A nanobody against a Lokiarchaeota NadR/Ttd14 AAA domain-containing protein

This site mixes valines and aromatic rings with small polar residues and several arginines, so a binder must cover greasy surface without leaving nearby polar groups buried and unpaired. The target is the NadR/Ttd14 AAA domain-containing protein of a Candidatus Lokiarchaeota archaeon. All structures and outcomes here are model predictions, plausible but untested.

The target sequence is MPLNKSVSLENTVQKKLSAFFKKDEKNYIKIGILGTHGTGKTTLGHTIMSYLKENHFIVGWVSEIVRDRPAAVNDLSAFLSQYWVLNSQINKEIERQSLNKVIVTDRTVLDNFAYAKRSAAKNSISKKDLKVLEHICKNWAHTYDVLFYTQITKNPIEDDNFRSTSQQYQLEIDRMIRNIINEWNIEVVELTGKYSERFDKVLETLNNNPKLNLKNR

The starting nanobody is QVQLQESGGGLVQAGGSLRLSCAASERTDGGFAMGWFRQGPGKEREFAAAIISSDGRTYYADSVKGRFTISRDNDKNTVYLQMNSLKPDDTAVYYCAALPADFAFFLHIPGDYDYWGQGTQVTVSS

Co-folded model of the target and the binder:
Amino acid sequence: MPLNKSVSLENTVQKKLSAFFKKDEKNYIKIGILGTHGTGKTTLGHTIMSYLKENHFIVGWVSEIVRDRPAAVNDLSAFLSQYWVLNSQINKEIERQSLNKVIVTDRTVLDNFAYAKRSAAKNSISKKDLKVLEHICKNWAHTYDVLFYTQITKNPIEDDNFRSTSQQYQLEIDRMIRNIINEWNIEVVELTGKYSERFDKVLETLNNNPKLNLKNR
Amino acid sequence: QVQLQESGGGLVQAGGSLRLSCAASERTDGGFAMGWFRQGPGKEREFAAAIISSDGRTYYADSVKGRFTISRDNDKNTVYLQMNSLKPDDTAVYYCAALPADFAFFLHIPGDYDYWGQGTQVTVSS
């Protein structure tokens, strides 16, 4: 009986941990919007919020954490700065999950990790420290029920000699996000083309999600 | 390709003021974060101030907050660093830097900036 009690308690703890991390068994739906800067994530997120509110969902918004960073972060190392942003993102997501049926996030831990990878590639973060961030982000990434990946609008005829300097940074971060998606084997909904085509894909994805049950509305 | 040129450095007495200028070779009034960094004798390059061109938000290291002001003149495509109440510890080569994004994840990390000026010497005597 003592061994059975110990096994029963451990099984109870494992079920609670499994339920916490299993997206299919939650009381909420978390929609993450990932993509490099300048791909229209915030606008898309607000449009999704409006659509879901029109369908009578209680919807929570997770805004971009970096905008609200305290001044003290400006004196931290690159690693501690990334650690602060990551934990702040997770904390804000947890807070919204307790209050809402649907959560829409403007950026994800995958976005945060892409910027951390860039800092590591530039030797601002050690490989050892990057692995700490990776473990946290990779485990948390499983809490998103739907991930929309906003891609850069490409012009294949455009002459690279006339491409703006700002596109180079945008492309670099996009490459890192795509590598993370592939390396972590993360399923995403690719959003390409003009805005109307992207939103049509979003609507198709949401309307076919059984937990949202939008087809019966 | 952004080219940056600093000017306005020099020798100044403690308690004095200087204004540094950073001229950019292309427009940085949208889609750029601009920063000032400094490197004192025998020290690592450290953050001083940054500005987001698109919305004008500014950021400062604690060591300069209240004494330094970063600003931008869009018409002249120039970023300024007004340095007041200068201390001998402010003696450094000051570098202007640019990141071609209207969102800069970590404005205080020199390694995240893609373009750098040549630097201008500021010397604060006791």

Numbering is sequential along each chain, not by antibody convention.

The first candidate puts asparagine in place of CDR3 Ala101, and predicted binding is essentially unchanged. The amide keeps alanine's contacts with target His37 and Tyr169, hydrogen-bonds to the latter and reaches target Tyr115. Binder Phe103 and Phe105 lose contacts, perhaps cancelling the gain, and the starting design stays.

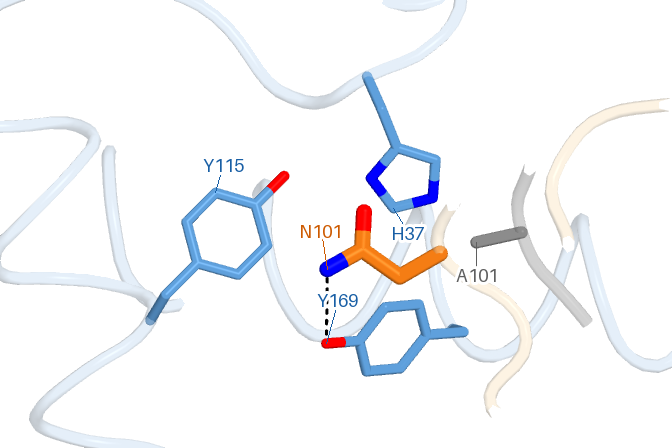
Asparagine in place of Ala101 near target His37, Tyr115 and Tyr169, with the old side chain gray, the new one orange and target residues blue. Here and below, any dashes link polar atoms that lie close in one sampled model; some don't hold up in repeat predictions, and the text doesn't count them.

Arginine in place of the binder's Tyr115, in CDR3, also makes no real computed difference. The ring lies against target Thr165, whereas arginine finds no steady partner, so that contact seems dispensable. Tyrosine stays.

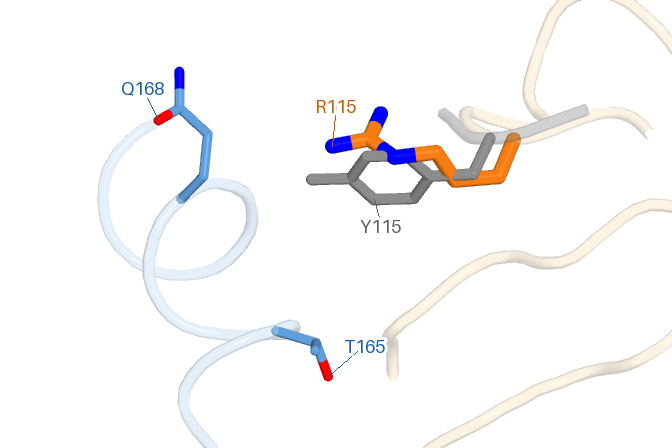
Arginine in place of binder Tyr115, with target Thr165 and Gln168.

Phenylalanine in place of Ala101, with lysine in place of Ala104 along the same loop, gives a poorer predicted binder. Phe101 adds target Tyr115 to alanine's contacts, and Lys104 presses on target Val66 and Arg67, where alanine only grazed Val66. Crowding, or a positive charge beside arginine, could be responsible. Neither is kept.

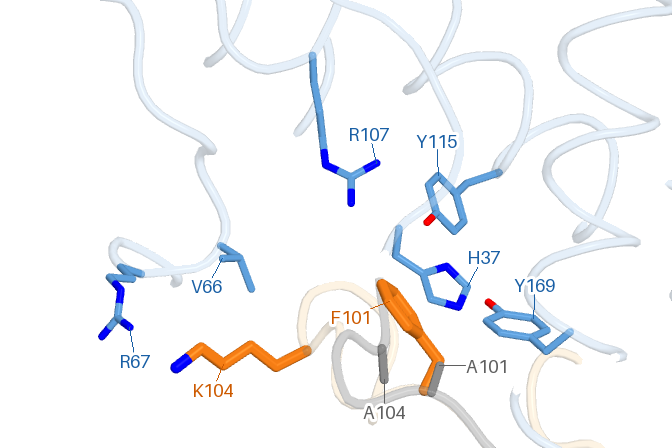
Phenylalanine at 101 and lysine at 104, with target His37, Val66, Arg67, Arg107, Tyr115 and Tyr169.

Phenylalanine in place of CDR3 Leu107 is computed to be favorable. Leucine scarcely reaches target Arg69, but the ring rests against it, a pairing that suits arginine's flat, charged group. Binder Phe105 also gains target Arg69, Val73 and Trp84, suggesting a better seated loop. This becomes the best design so far.

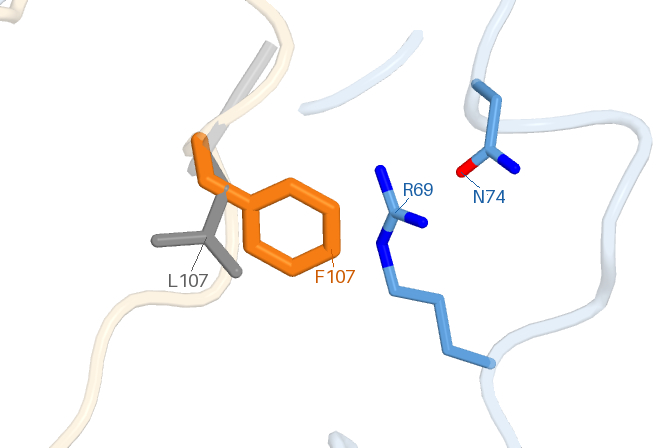
Phenylalanine in place of Leu107, with target Arg69 and Asn74.

Next come valine in place of Leu99 and aspartate in place of binder Tyr115, both in CDR3, and the pair is computed to be unfavorable. The shorter valine loses target Tyr169, and aspartate loses target Thr165. Since arginine gave up Thr165 harmlessly, that loss alone is an unlikely explanation. Both are dropped.

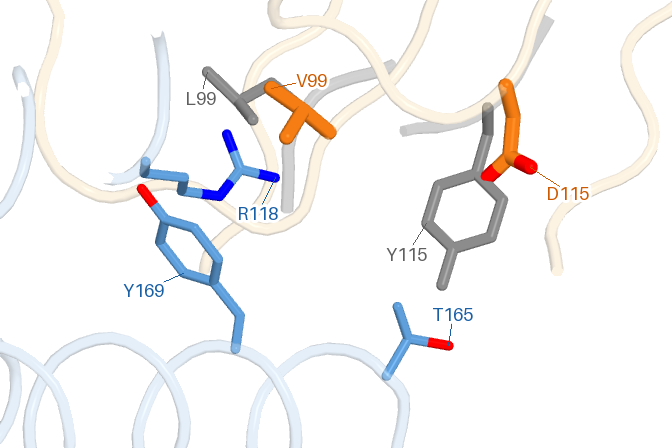
Valine at 99 and aspartate at 115, with target Arg118, Thr165 and Tyr169.

With methionine in place of CDR3 Pro100, the candidate is a far poorer predicted binder. It keeps target Tyr169 and trades Thr165 for Ser166, while farther along the loop Phe105 loses target Val73 and Trp84. Proline restricts the backbone and probably helps hold the loop in shape. It stays.

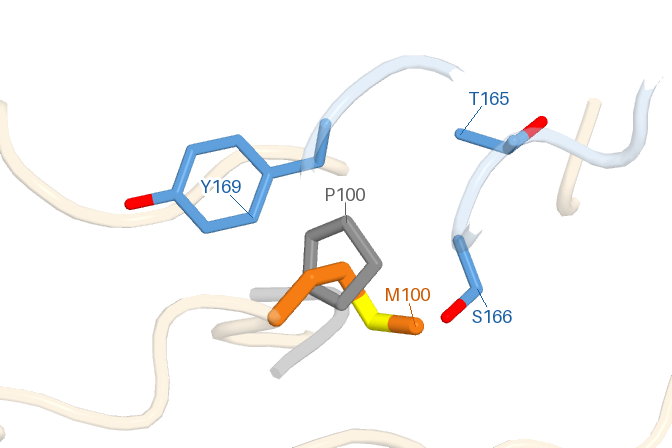
Methionine in place of Pro100, with target Thr165, Ser166 and Tyr169.

Leucine in place of Ala101 and tyrosine in place of His108, also in CDR3, are together computed to be strongly unfavorable. Alanine touches target Tyr169, and histidine hydrogen-bonds to target Arg69, Ser81 and the Val73 backbone. With both replaced, the model cannot place the binder reliably. Tyrosine may not fit that polar niche, but leucine could share the blame. Neither is retained.

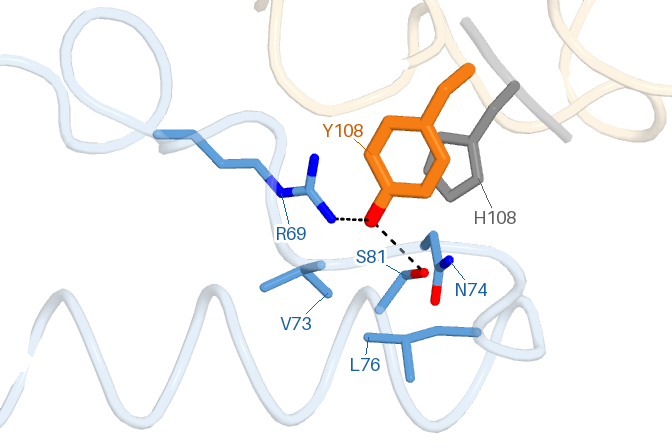
Tyrosine in place of His108, with target Arg69, Val73, Asn74, Leu76 and Ser81.

Tyrosine in place of CDR3 Asp112 makes a better predicted binder. Aspartate hydrogen-bonds to target Ser119 and Ser124. Tyrosine keeps the Ser119 bond, lies against Ser124 and Ala78, and adds a bond to target Gln82, so greater reach may be the advantage. It joins Phe107 in the best design so far.

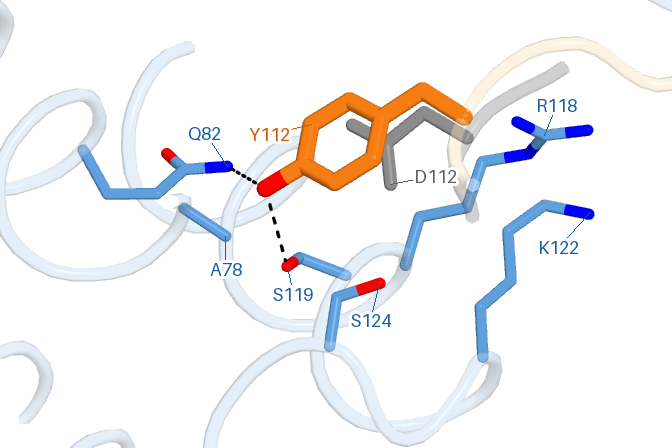
Tyrosine in place of Asp112, with target Ala78, Gln82, Arg118, Ser119, Lys122 and Ser124.

A candidate with tryptophan in place of CDR3 Phe105 and glutamate in place of Tyr112 is computed to be unfavorable. Tryptophan keeps most of phenylalanine's hydrophobic contacts but loses target Val73. Glutamate gives up target Ala78 and Gln82 while forming a salt bridge with Arg118. This comparison cannot separate their effects, and the pair is set aside.

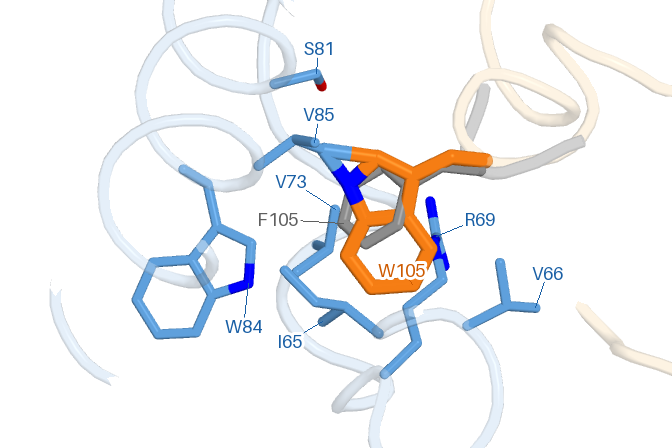
Tryptophan in place of Phe105, with target Ile65, Val66, Arg69, Val73, Ser81, Trp84 and Val85.

Aspartate in place of Phe107 yields a much poorer predicted binder. A salt bridge to target Arg69 replaces the ring contact, and binder Glu26 loses its hold around target Thr165. Arg69 apparently prefers a broad nonpolar cover here, perhaps because pairing charges means shedding water. Phenylalanine remains.

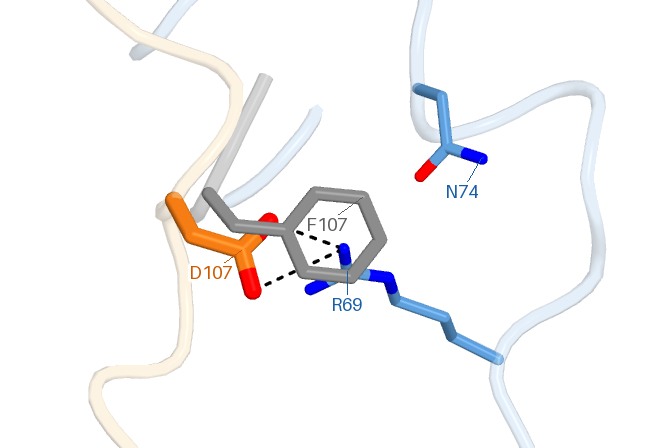
Aspartate in place of Phe107, with target Arg69 and Asn74.

Glutamine in place of CDR2 Arg57, combined with glutamate in place of Tyr112, is computed to be favorable. Glutamine removes a positive charge from beside target Arg67. Glutamate again trades the ring's contacts for a salt bridge to target Arg118, and hydrogen-bonds to both Ser119 and Ser124. Either could help, and both enter the best design so far.

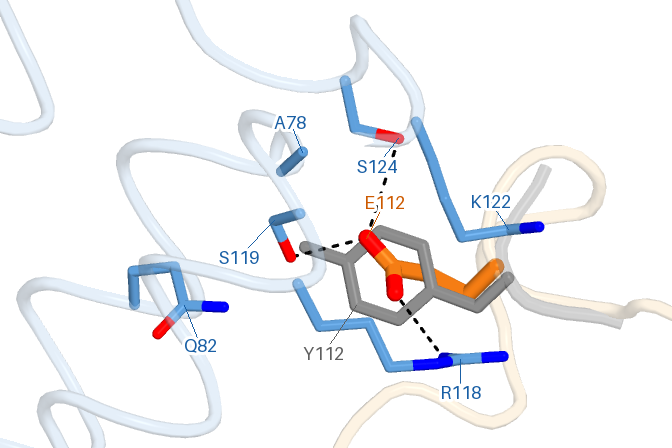
Glutamate in place of Tyr112, with target Ala78, Gln82, Arg118, Ser119, Lys122 and Ser124.

Glutamine in place of CDR1 Gly31, with asparagine in place of Pro100, produces a far poorer predicted binder. Glycine lightly touches the target, while glutamine makes no lasting contact. Asparagine exchanges proline's partners, target Arg118 and Tyr169, for Thr165, and the binder shifts position. This fits a structural role for proline, though losing glycine may matter too. Both are discarded.

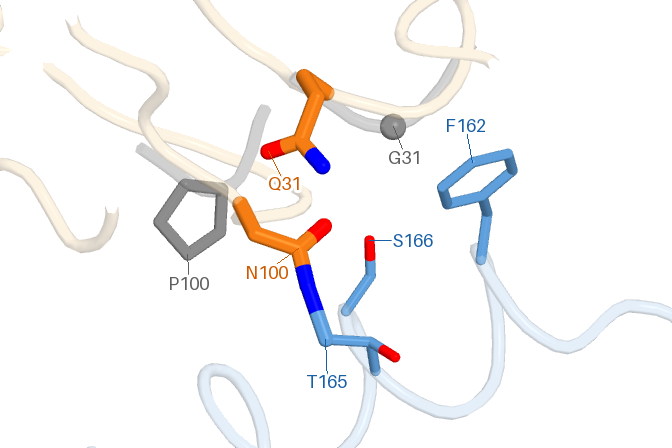
Asparagine at 100 and glutamine at 31, with the old binder laid onto the new pose near target Phe162, Thr165 and Ser166.

Tryptophan in place of Phe105, now on its own, is computed to be unfavorable. The larger ring loses target Ile65 and Val73, and binder Asp102 loses a hydrogen bond to target His37. The pocket seems sized for phenylalanine, which stays, and tryptophan probably hurt the earlier pairing with glutamate as well.

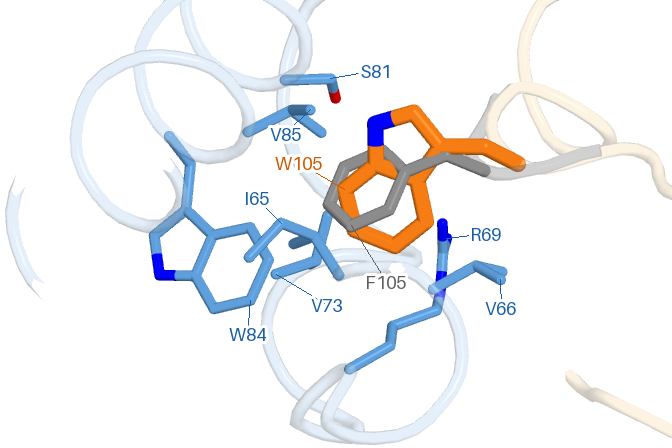
Tryptophan in place of Phe105, among target Ile65, Val66, Arg69, Val73, Ser81, Trp84 and Val85.

Phenylalanine in place of CDR2 Tyr59 and threonine in place of CDR3 Tyr113 give a better predicted binder. Phe59 gives up tyrosine's hydrogen bond to the target's Val66 backbone and settles against Val66 and Arg69, while binder Gln57 takes over bonding to that backbone. Residue 113 only brushes target Lys122 either way. The visible changes center on 59, but neither substitution is tested alone. Both are kept.

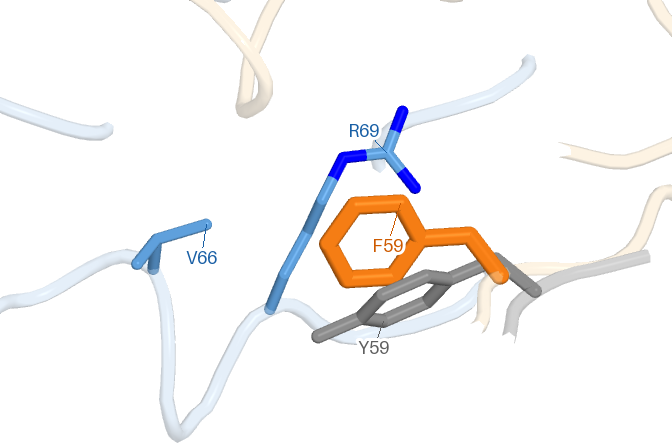
Phenylalanine in place of Tyr59, with target Val66 and Arg69.

That candidate is the best overall, a far better predicted binder than the start, with a confidently modelled interface. It carries Gln57, Phe59, Phe107, Glu112 and Thr113.

Its sequence is QVQLQESGGGLVQAGGSLRLSCAASERTDGGFAMGWFRQGPGKEREFAAAIISSDGQTFYADSVKGRFTISRDNDKNTVYLQMNSLKPDDTAVYYCAALPADFAFFFHIPGETDYWGQGTQVTVSS

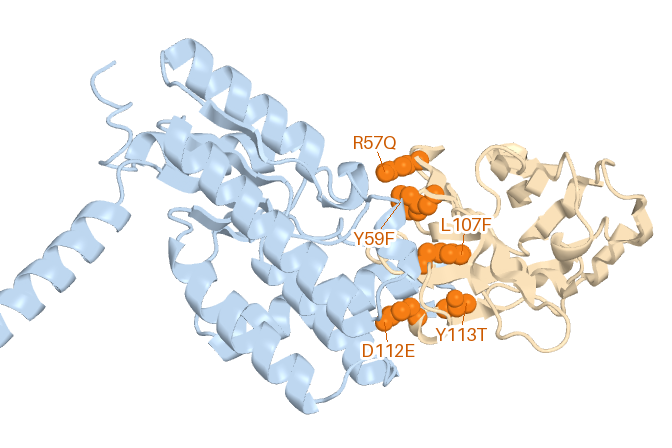
The final complex, with the target pale blue, the binder pale orange and side chains that differ from the start as orange spheres.

The predictions favor an interface carried by CDR3. Binder Phe105 fills the patch of target Val66, Val73, Trp84 and Val85, with Phe103 and Phe106 covering nearby surface. Phenylalanine is favored at 107, and appears suitable at 59, beside target Arg69. Binder His108 supplies a web of hydrogen bonds, and Pro100 likely shapes the loop. Acids at binder 102, 112 and 114 meet target Arg107, Arg118 and Lys122, although tyrosine also serves at 112. The predictions argue against tryptophan at 105, aspartate at 107 and replacing Pro100. More tentatively, since those substitutions came in pairs, they discourage bulky hydrophobic residues at 101, tyrosine at 108 and positive charge near target Arg67.